# Side chains at the interface of a DUF4649 minibinder

The target is a DUF4649 domain-containing protein.

Target sequence: MMIVLTYLDAYQTKKKASFNSIEEFMLSLSGCVTLPDSYQVLSLTYKGKDIGYRGLFGDLYRKVYQMDWSSV

Starting binder sequence: QSEREILYRRILRRLKKQAKKMSKKLRREYLKLFSLEDIALKAVDAGASEEEATVTFKEMVRRFKYFLEYKKKLQ

All structures and outcomes here are computed predictions, with no experimental confirmation.

## The binder's first and fourth helices

Should lysine in place of the binder's Arg10 be avoided? Not necessarily, as predicted binding is about the same. This position lies in helix 1, where neither positively charged side chain keeps in contact with the target. The starting design remains the baseline, the best design so far, on which each variant is built.

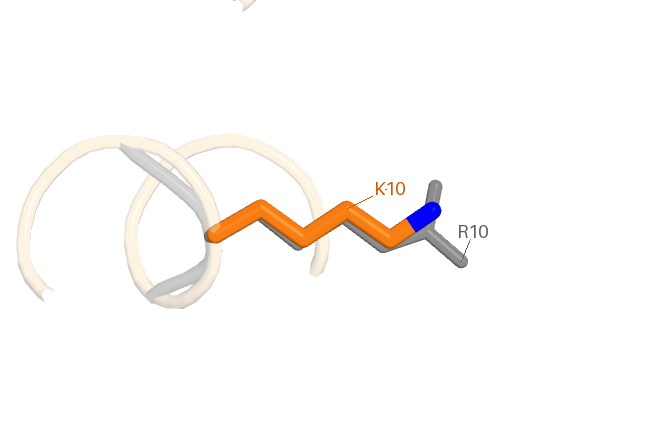
Lysine (orange) in place of Arg10 (gray), with the old binder overlaid on the new pose and no target residue (otherwise blue) near enough to draw. Dashes in these pictures mark polar contacts in a single prediction; the text follows the consensus of the predictions, so the two can differ.

Do tyrosine in place of Thr56 and asparagine in place of Glu59 loosen the binder's hold? No, the predicted hold becomes far firmer. In helix 4, Thr56 has no lasting contact and Glu59 only grazes target Tyr61. Now Tyr56 rests against target Val33 and Pro36, Asn59 hydrogen-bonds to target Asp37, and binder Arg62 gains a salt bridge to that aspartate. Removing a negative charge near Asp37 may help, but this variant cannot separate the two edits. Both enter the baseline.

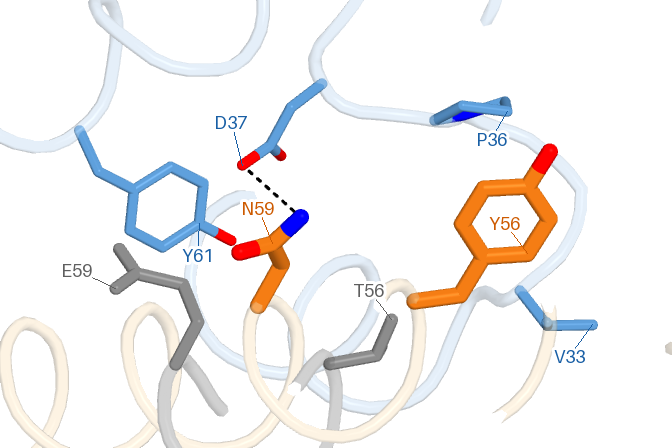
Tyrosine in place of Thr56 and asparagine in place of Glu59, with target Val33, Pro36, Asp37 and Tyr61.

Is binding lower or higher with tyrosine in place of the binder's Phe67? Higher, by prediction. The helix 4 ring still lies against target Glu23, Met26 and Leu27, and its new hydroxyl donates a hydrogen bond to Glu23. Adding a polar bond while preserving the packing probably explains the gain, and the edit is carried forward.

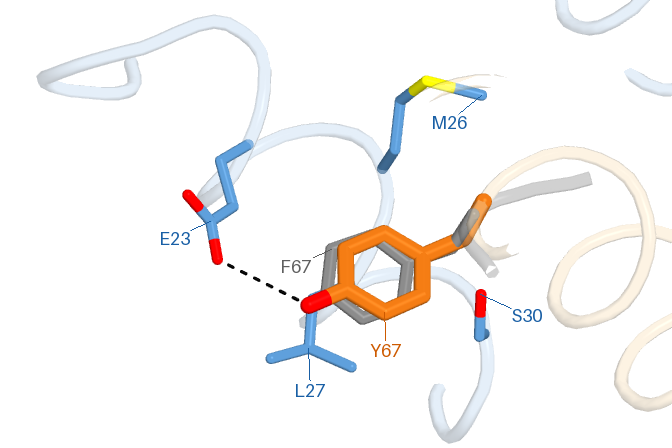
Tyrosine in place of Phe67, with target Glu23, Met26, Leu27 and Ser30.

Would methionine in place of Lys42 and phenylalanine in place of Tyr66 strengthen the binder's grip? No, the modelled grip is far weaker. In helix 3, Lys42 brushes target Val33, whereas Met42 leans on target Thr34. In helix 4, Phe66 keeps the tyrosine's contacts with target Tyr61 and Tyr65 but loses target Arg62. Neither edit can be blamed alone, and neither is kept.

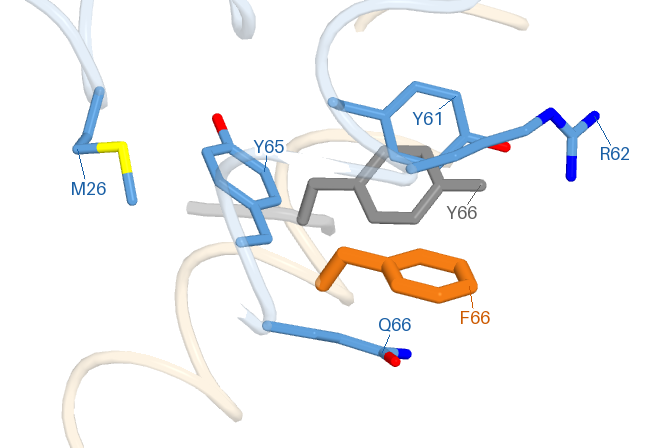
Phenylalanine in place of Tyr66, with target Tyr61, Arg62 and Tyr65.

Does serine in place of the binder's Glu69 favour or disfavour binding? It is predicted to disfavour it strongly. Glu69, in helix 4, lies against target Tyr65, which serine seems too short to reach. Further along the helix, binder Tyr56, Asn59 and Met60 also lose some packing. The baseline keeps Glu69.

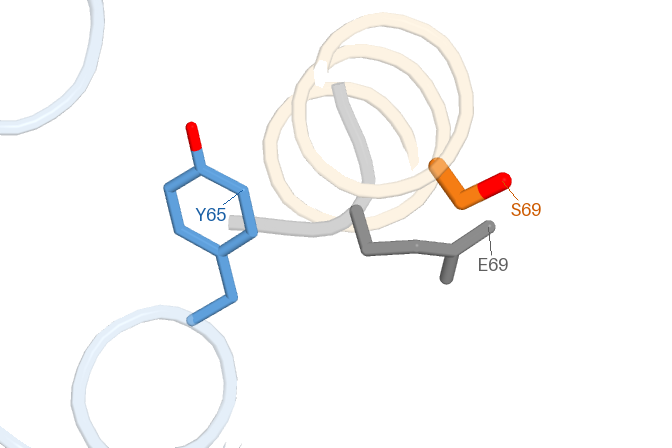
Serine in place of Glu69, with target Tyr65.

Should the binder avoid combining phenylalanine in place of Tyr56 with isoleucine in place of Tyr67? Yes, predicted binding drops sharply. In the baseline, Tyr56 meets target Val33 and Pro36, while Tyr67 bonds to target Glu23 and covers Met26 and Leu27. The variant cannot be placed reliably on the target, so its contacts and each edit's share of the loss are unknown. Both are dropped.

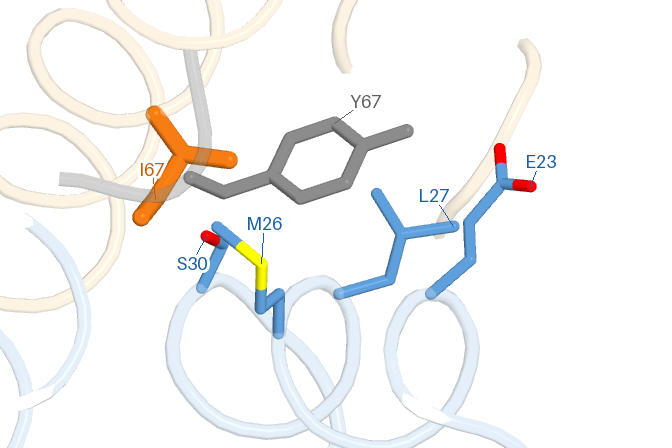
Isoleucine in place of Tyr67, with target Glu23, Met26, Leu27 and Ser30.

## Along the target helix from Ile22 to Gly31

Does asparagine in place of Ile39 reduce how well the binder holds on? Yes, the computed hold is much reduced. Both helix 3 residues merely skim target Gly31, and binder Arg63 even gains a backbone hydrogen bond to target Ser30, so the contacts do not explain the loss. A polar residue may disturb the binder's own packing here. Ile39 stays.

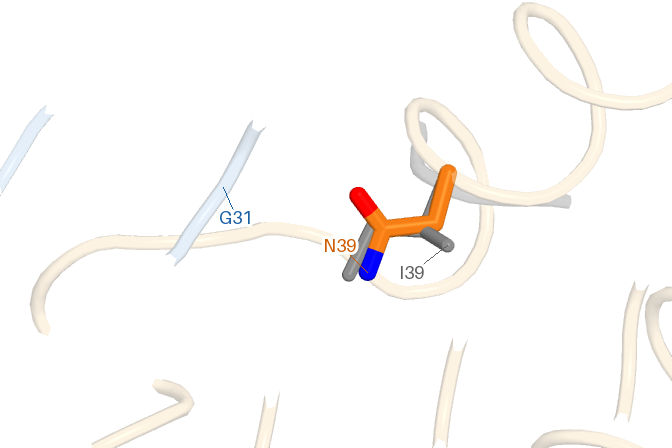
Asparagine in place of Ile39, with target Gly31.

Does binding end up lower or higher with threonine in place of the binder's Lys71? Far lower, in the prediction. Lys71, in helix 4, lightly touches target Glu23, while threonine has no regular partner. The binder shifts, gaining some contacts and losing others along the target's Cys32 to Asp37 loop. Lysine's positive charge or its greater preference for helices may matter. The baseline is unchanged.

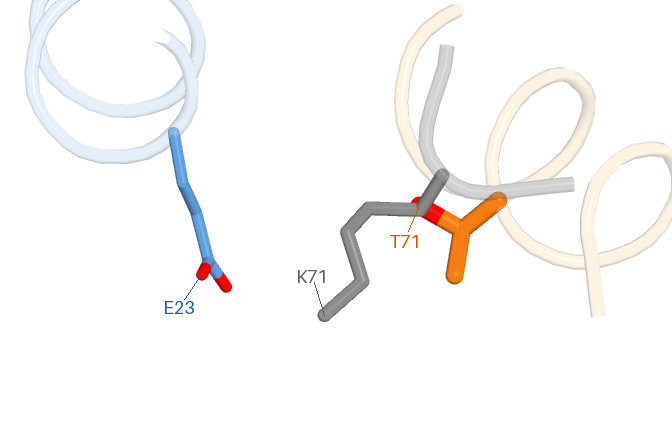
Threonine in place of Lys71, with target Glu23.

Would leucine in place of Tyr67 tighten the binder's grip? No, it is expected to weaken it greatly. Leucine still meets the hydrophobic target residues Met26 and Leu27, but it cannot hydrogen-bond to target Glu23, and binder Tyr70 loses its contact with that glutamate too. Hydrophobic packing alone appears insufficient, and Tyr67 is retained.

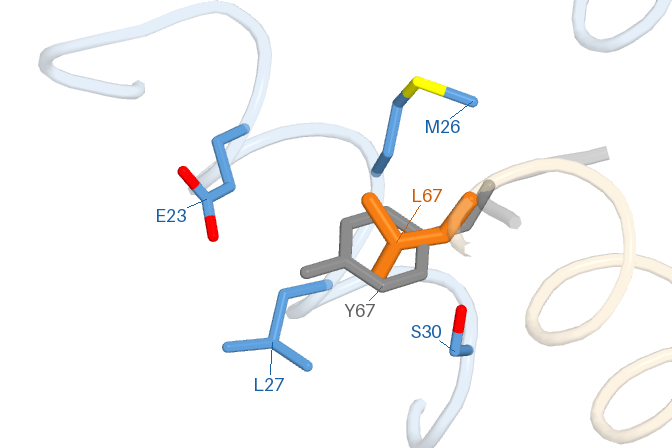
Leucine in place of Tyr67, with target Glu23, Met26, Leu27 and Ser30.

Is binding favoured or disfavoured by glutamate in place of the binder's Tyr70? Heavily disfavoured, as modelled. The helix 4 tyrosine covers target Ile22, Glu23 and Met26, whereas glutamate contacts target Gln66 instead. A negative side chain is probably a poor match for a patch that is partly greasy and partly acidic. The edit is set aside.

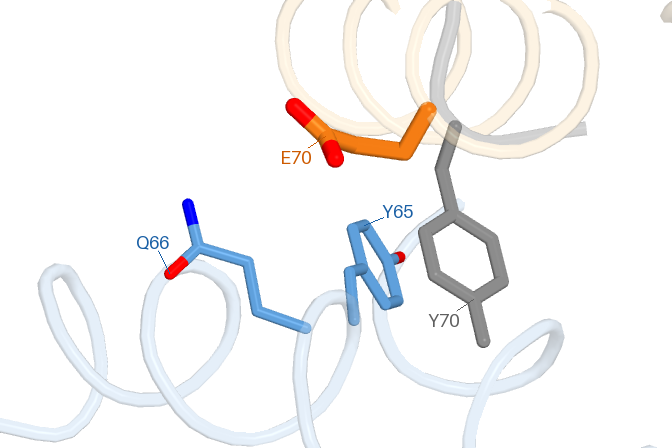
Glutamate in place of Tyr70, with target Tyr65 and Gln66 and the old binder overlaid on the new pose.

## The target's Cys32 to Asp37 loop and neighbouring helices

Is phenylalanine in place of the binder's Arg63 an edit to avoid? Yes, predicted binding drops. From helix 4, arginine hydrogen-bonds to the target backbone at Leu29, Cys32 and Leu35 and forms a salt bridge with Asp37. Phenylalanine nestles against target Leu29, Ser30, Leu60, Tyr61 and Val64, but this packing apparently cannot repay the lost polar bonds. Arg63 stays.

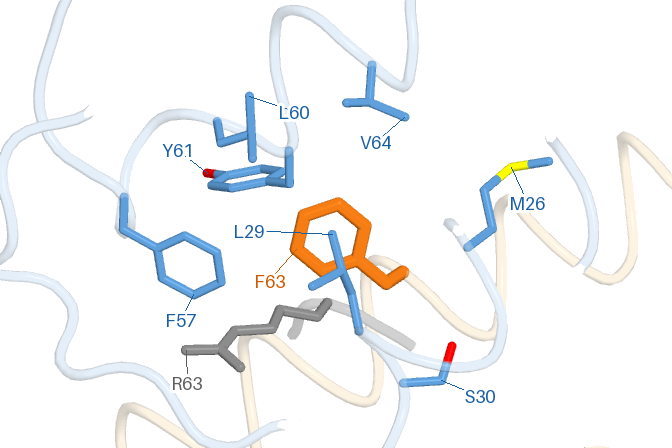
Phenylalanine in place of Arg63, with target Leu29, Ser30, Phe57, Leu60, Tyr61 and Val64.

Does lysine in place of Leu74 weaken the binder's hold? Yes, the predicted hold is far weaker. Neither residue, near the end of helix 4, contacts the target consistently. Elsewhere, binder Tyr66 loses its packing against target Arg62, as does binder Lys73 against target Tyr65, so the effect may be indirect. The baseline keeps leucine.

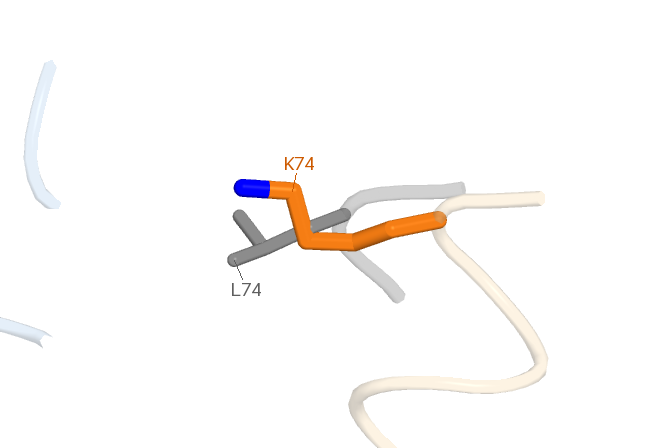
Lysine in place of Leu74, with no target residue near enough to draw.

Is binding lower or higher with threonine in place of the binder's Tyr56? Far higher, by prediction. Threonine, the starting residue, now touches target Val33 and Pro36 as the tyrosine does. Binder Ile39 and Ala43 also close onto Val33, and binder Asn59 bonds to the backbone of target Asp37, although binder Arg62 loses its salt bridge. The smaller side chain may let the loop settle closer, which suggests that Asn59 drives the earlier paired gain. Thr56 joins the baseline.

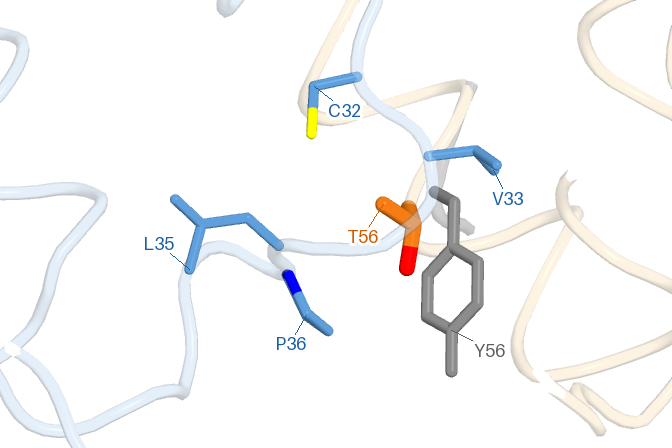
Threonine in place of Tyr56, with target Cys32, Val33, Leu35 and Pro36.

Would leucine in place of Tyr67 strengthen the binder's grip on this new baseline? No, the computed grip is again far weaker. The edit removes the ring that lies on target Met26 and Leu27 and the hydroxyl that bonds to target Glu23. The resulting complex is too uncertain for leucine's contacts to be read. Tyr67 remains.

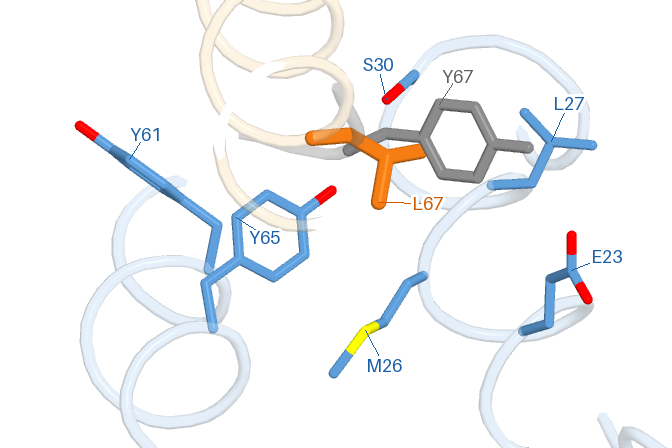
Leucine in place of Tyr67, beside target Glu23, Met26, Leu27, Tyr61 and Tyr65.

Does lysine in place of the binder's Arg63 work for or against binding? Strongly against, in the prediction. Lysine keeps the charge and touches target Leu29, Ser30 and Tyr61, but lacks arginine's hydrogen bonds to the target backbone at Leu29 and Leu35 and its salt bridge to Asp37. The site seems to need arginine's broad guanidinium group, which can bond in several directions at once. The edit is not kept.

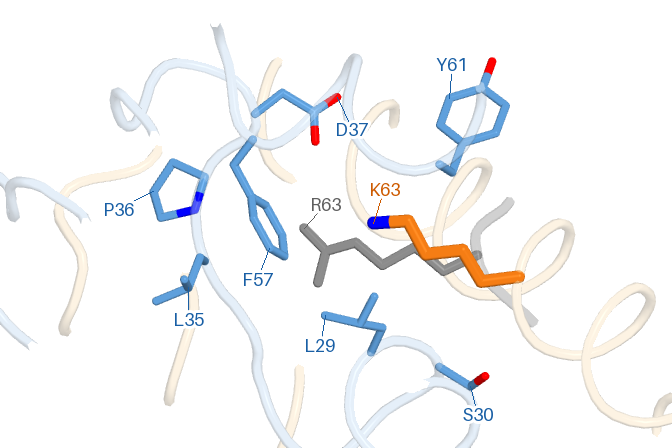
Lysine in place of Arg63, with target Leu29, Ser30, Leu35, Asp37 and Tyr61.

## The edges of the interface

Should phenylalanine in place of the binder's Ile39 be avoided? Yes, modelled binding falls steeply. Isoleucine sits against target Val33, whereas phenylalanine only grazes target Gly31. Binder Ala43 and Thr56 lose Val33 as well, suggesting that the bulky ring spoils the close fit around it. The baseline keeps Ile39.

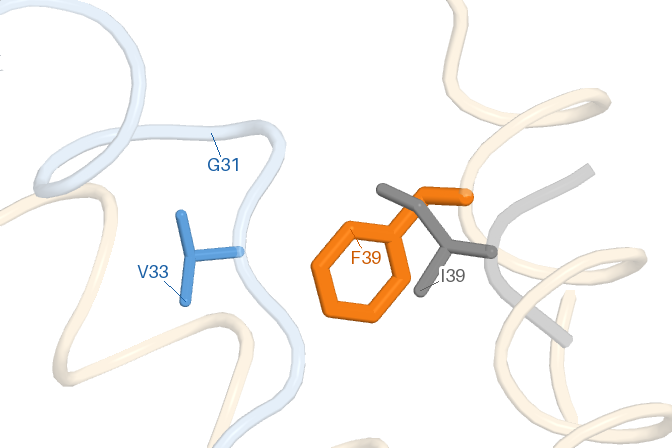
Phenylalanine in place of Ile39, with target Gly31 and Val33.

Does alanine in place of Leu74 lessen the binder's hold? Yes, the expected hold is greatly reduced. Leucine's glancing contact with target Glu23 disappears, and distant binder residues Ile39, Ala43 and Thr56 all come off target Val33. So faint a local contact hardly explains the loss, though leucine may help to position helix 4. The edit is discarded.

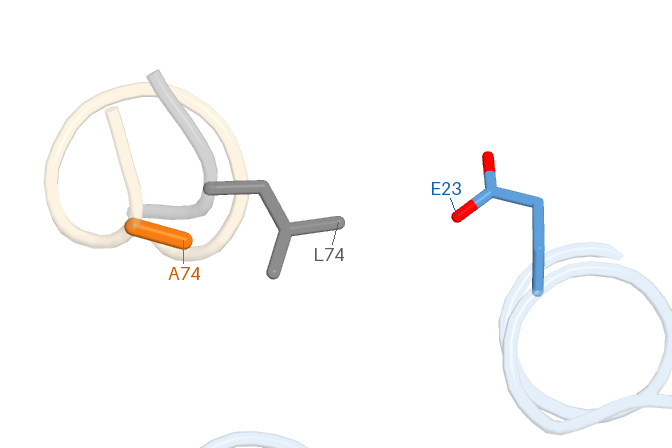
Alanine in place of Leu74, with target Glu23.

## The whole interface

The best design overall has asparagine in place of Glu59 and tyrosine in place of Phe67, with position 56 back at threonine. It is predicted to bind far better than the starting design, and its interface is modelled with confidence.

Final binder sequence: QSEREILYRRILRRLKKQAKKMSKKLRREYLKLFSLEDIALKAVDAGASEEEATVTFKNMVRRFKYYLEYKKKLQ

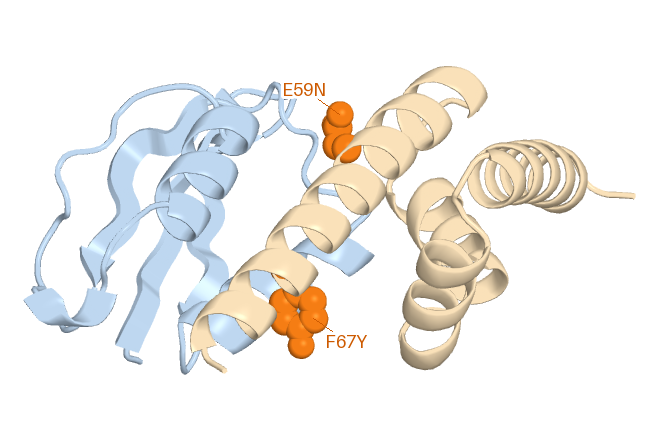
The final complex, with the target pale blue, the binder pale orange and the side chains that differ from the start as orange spheres.

The predictions favour an interface carried mainly by the binder's helix 4. Toward the target loop, they favour arginine at binder position 63, bonding to the target backbone and Asp37, and probably neutral asparagine at 59. Around target Val33, they prefer compact threonine at 56 alongside isoleucine at 39. Against the target's Ile22 to Leu27 stretch, they favour tyrosines at 67 and 70, with the hydroxyl at 67 reaching target Glu23. Binder Glu69, Lys71 and Leu74 are worth retaining despite their modest contacts.

The predictions argue against lysine or phenylalanine at binder position 63, leucine at 67, glutamate at 70, and asparagine or phenylalanine at 39. They also disfavour tyrosine at 56 once Asn59 and Tyr67 are present, lysine at 74, and the shorter side chains tried at 69, 71 and 74.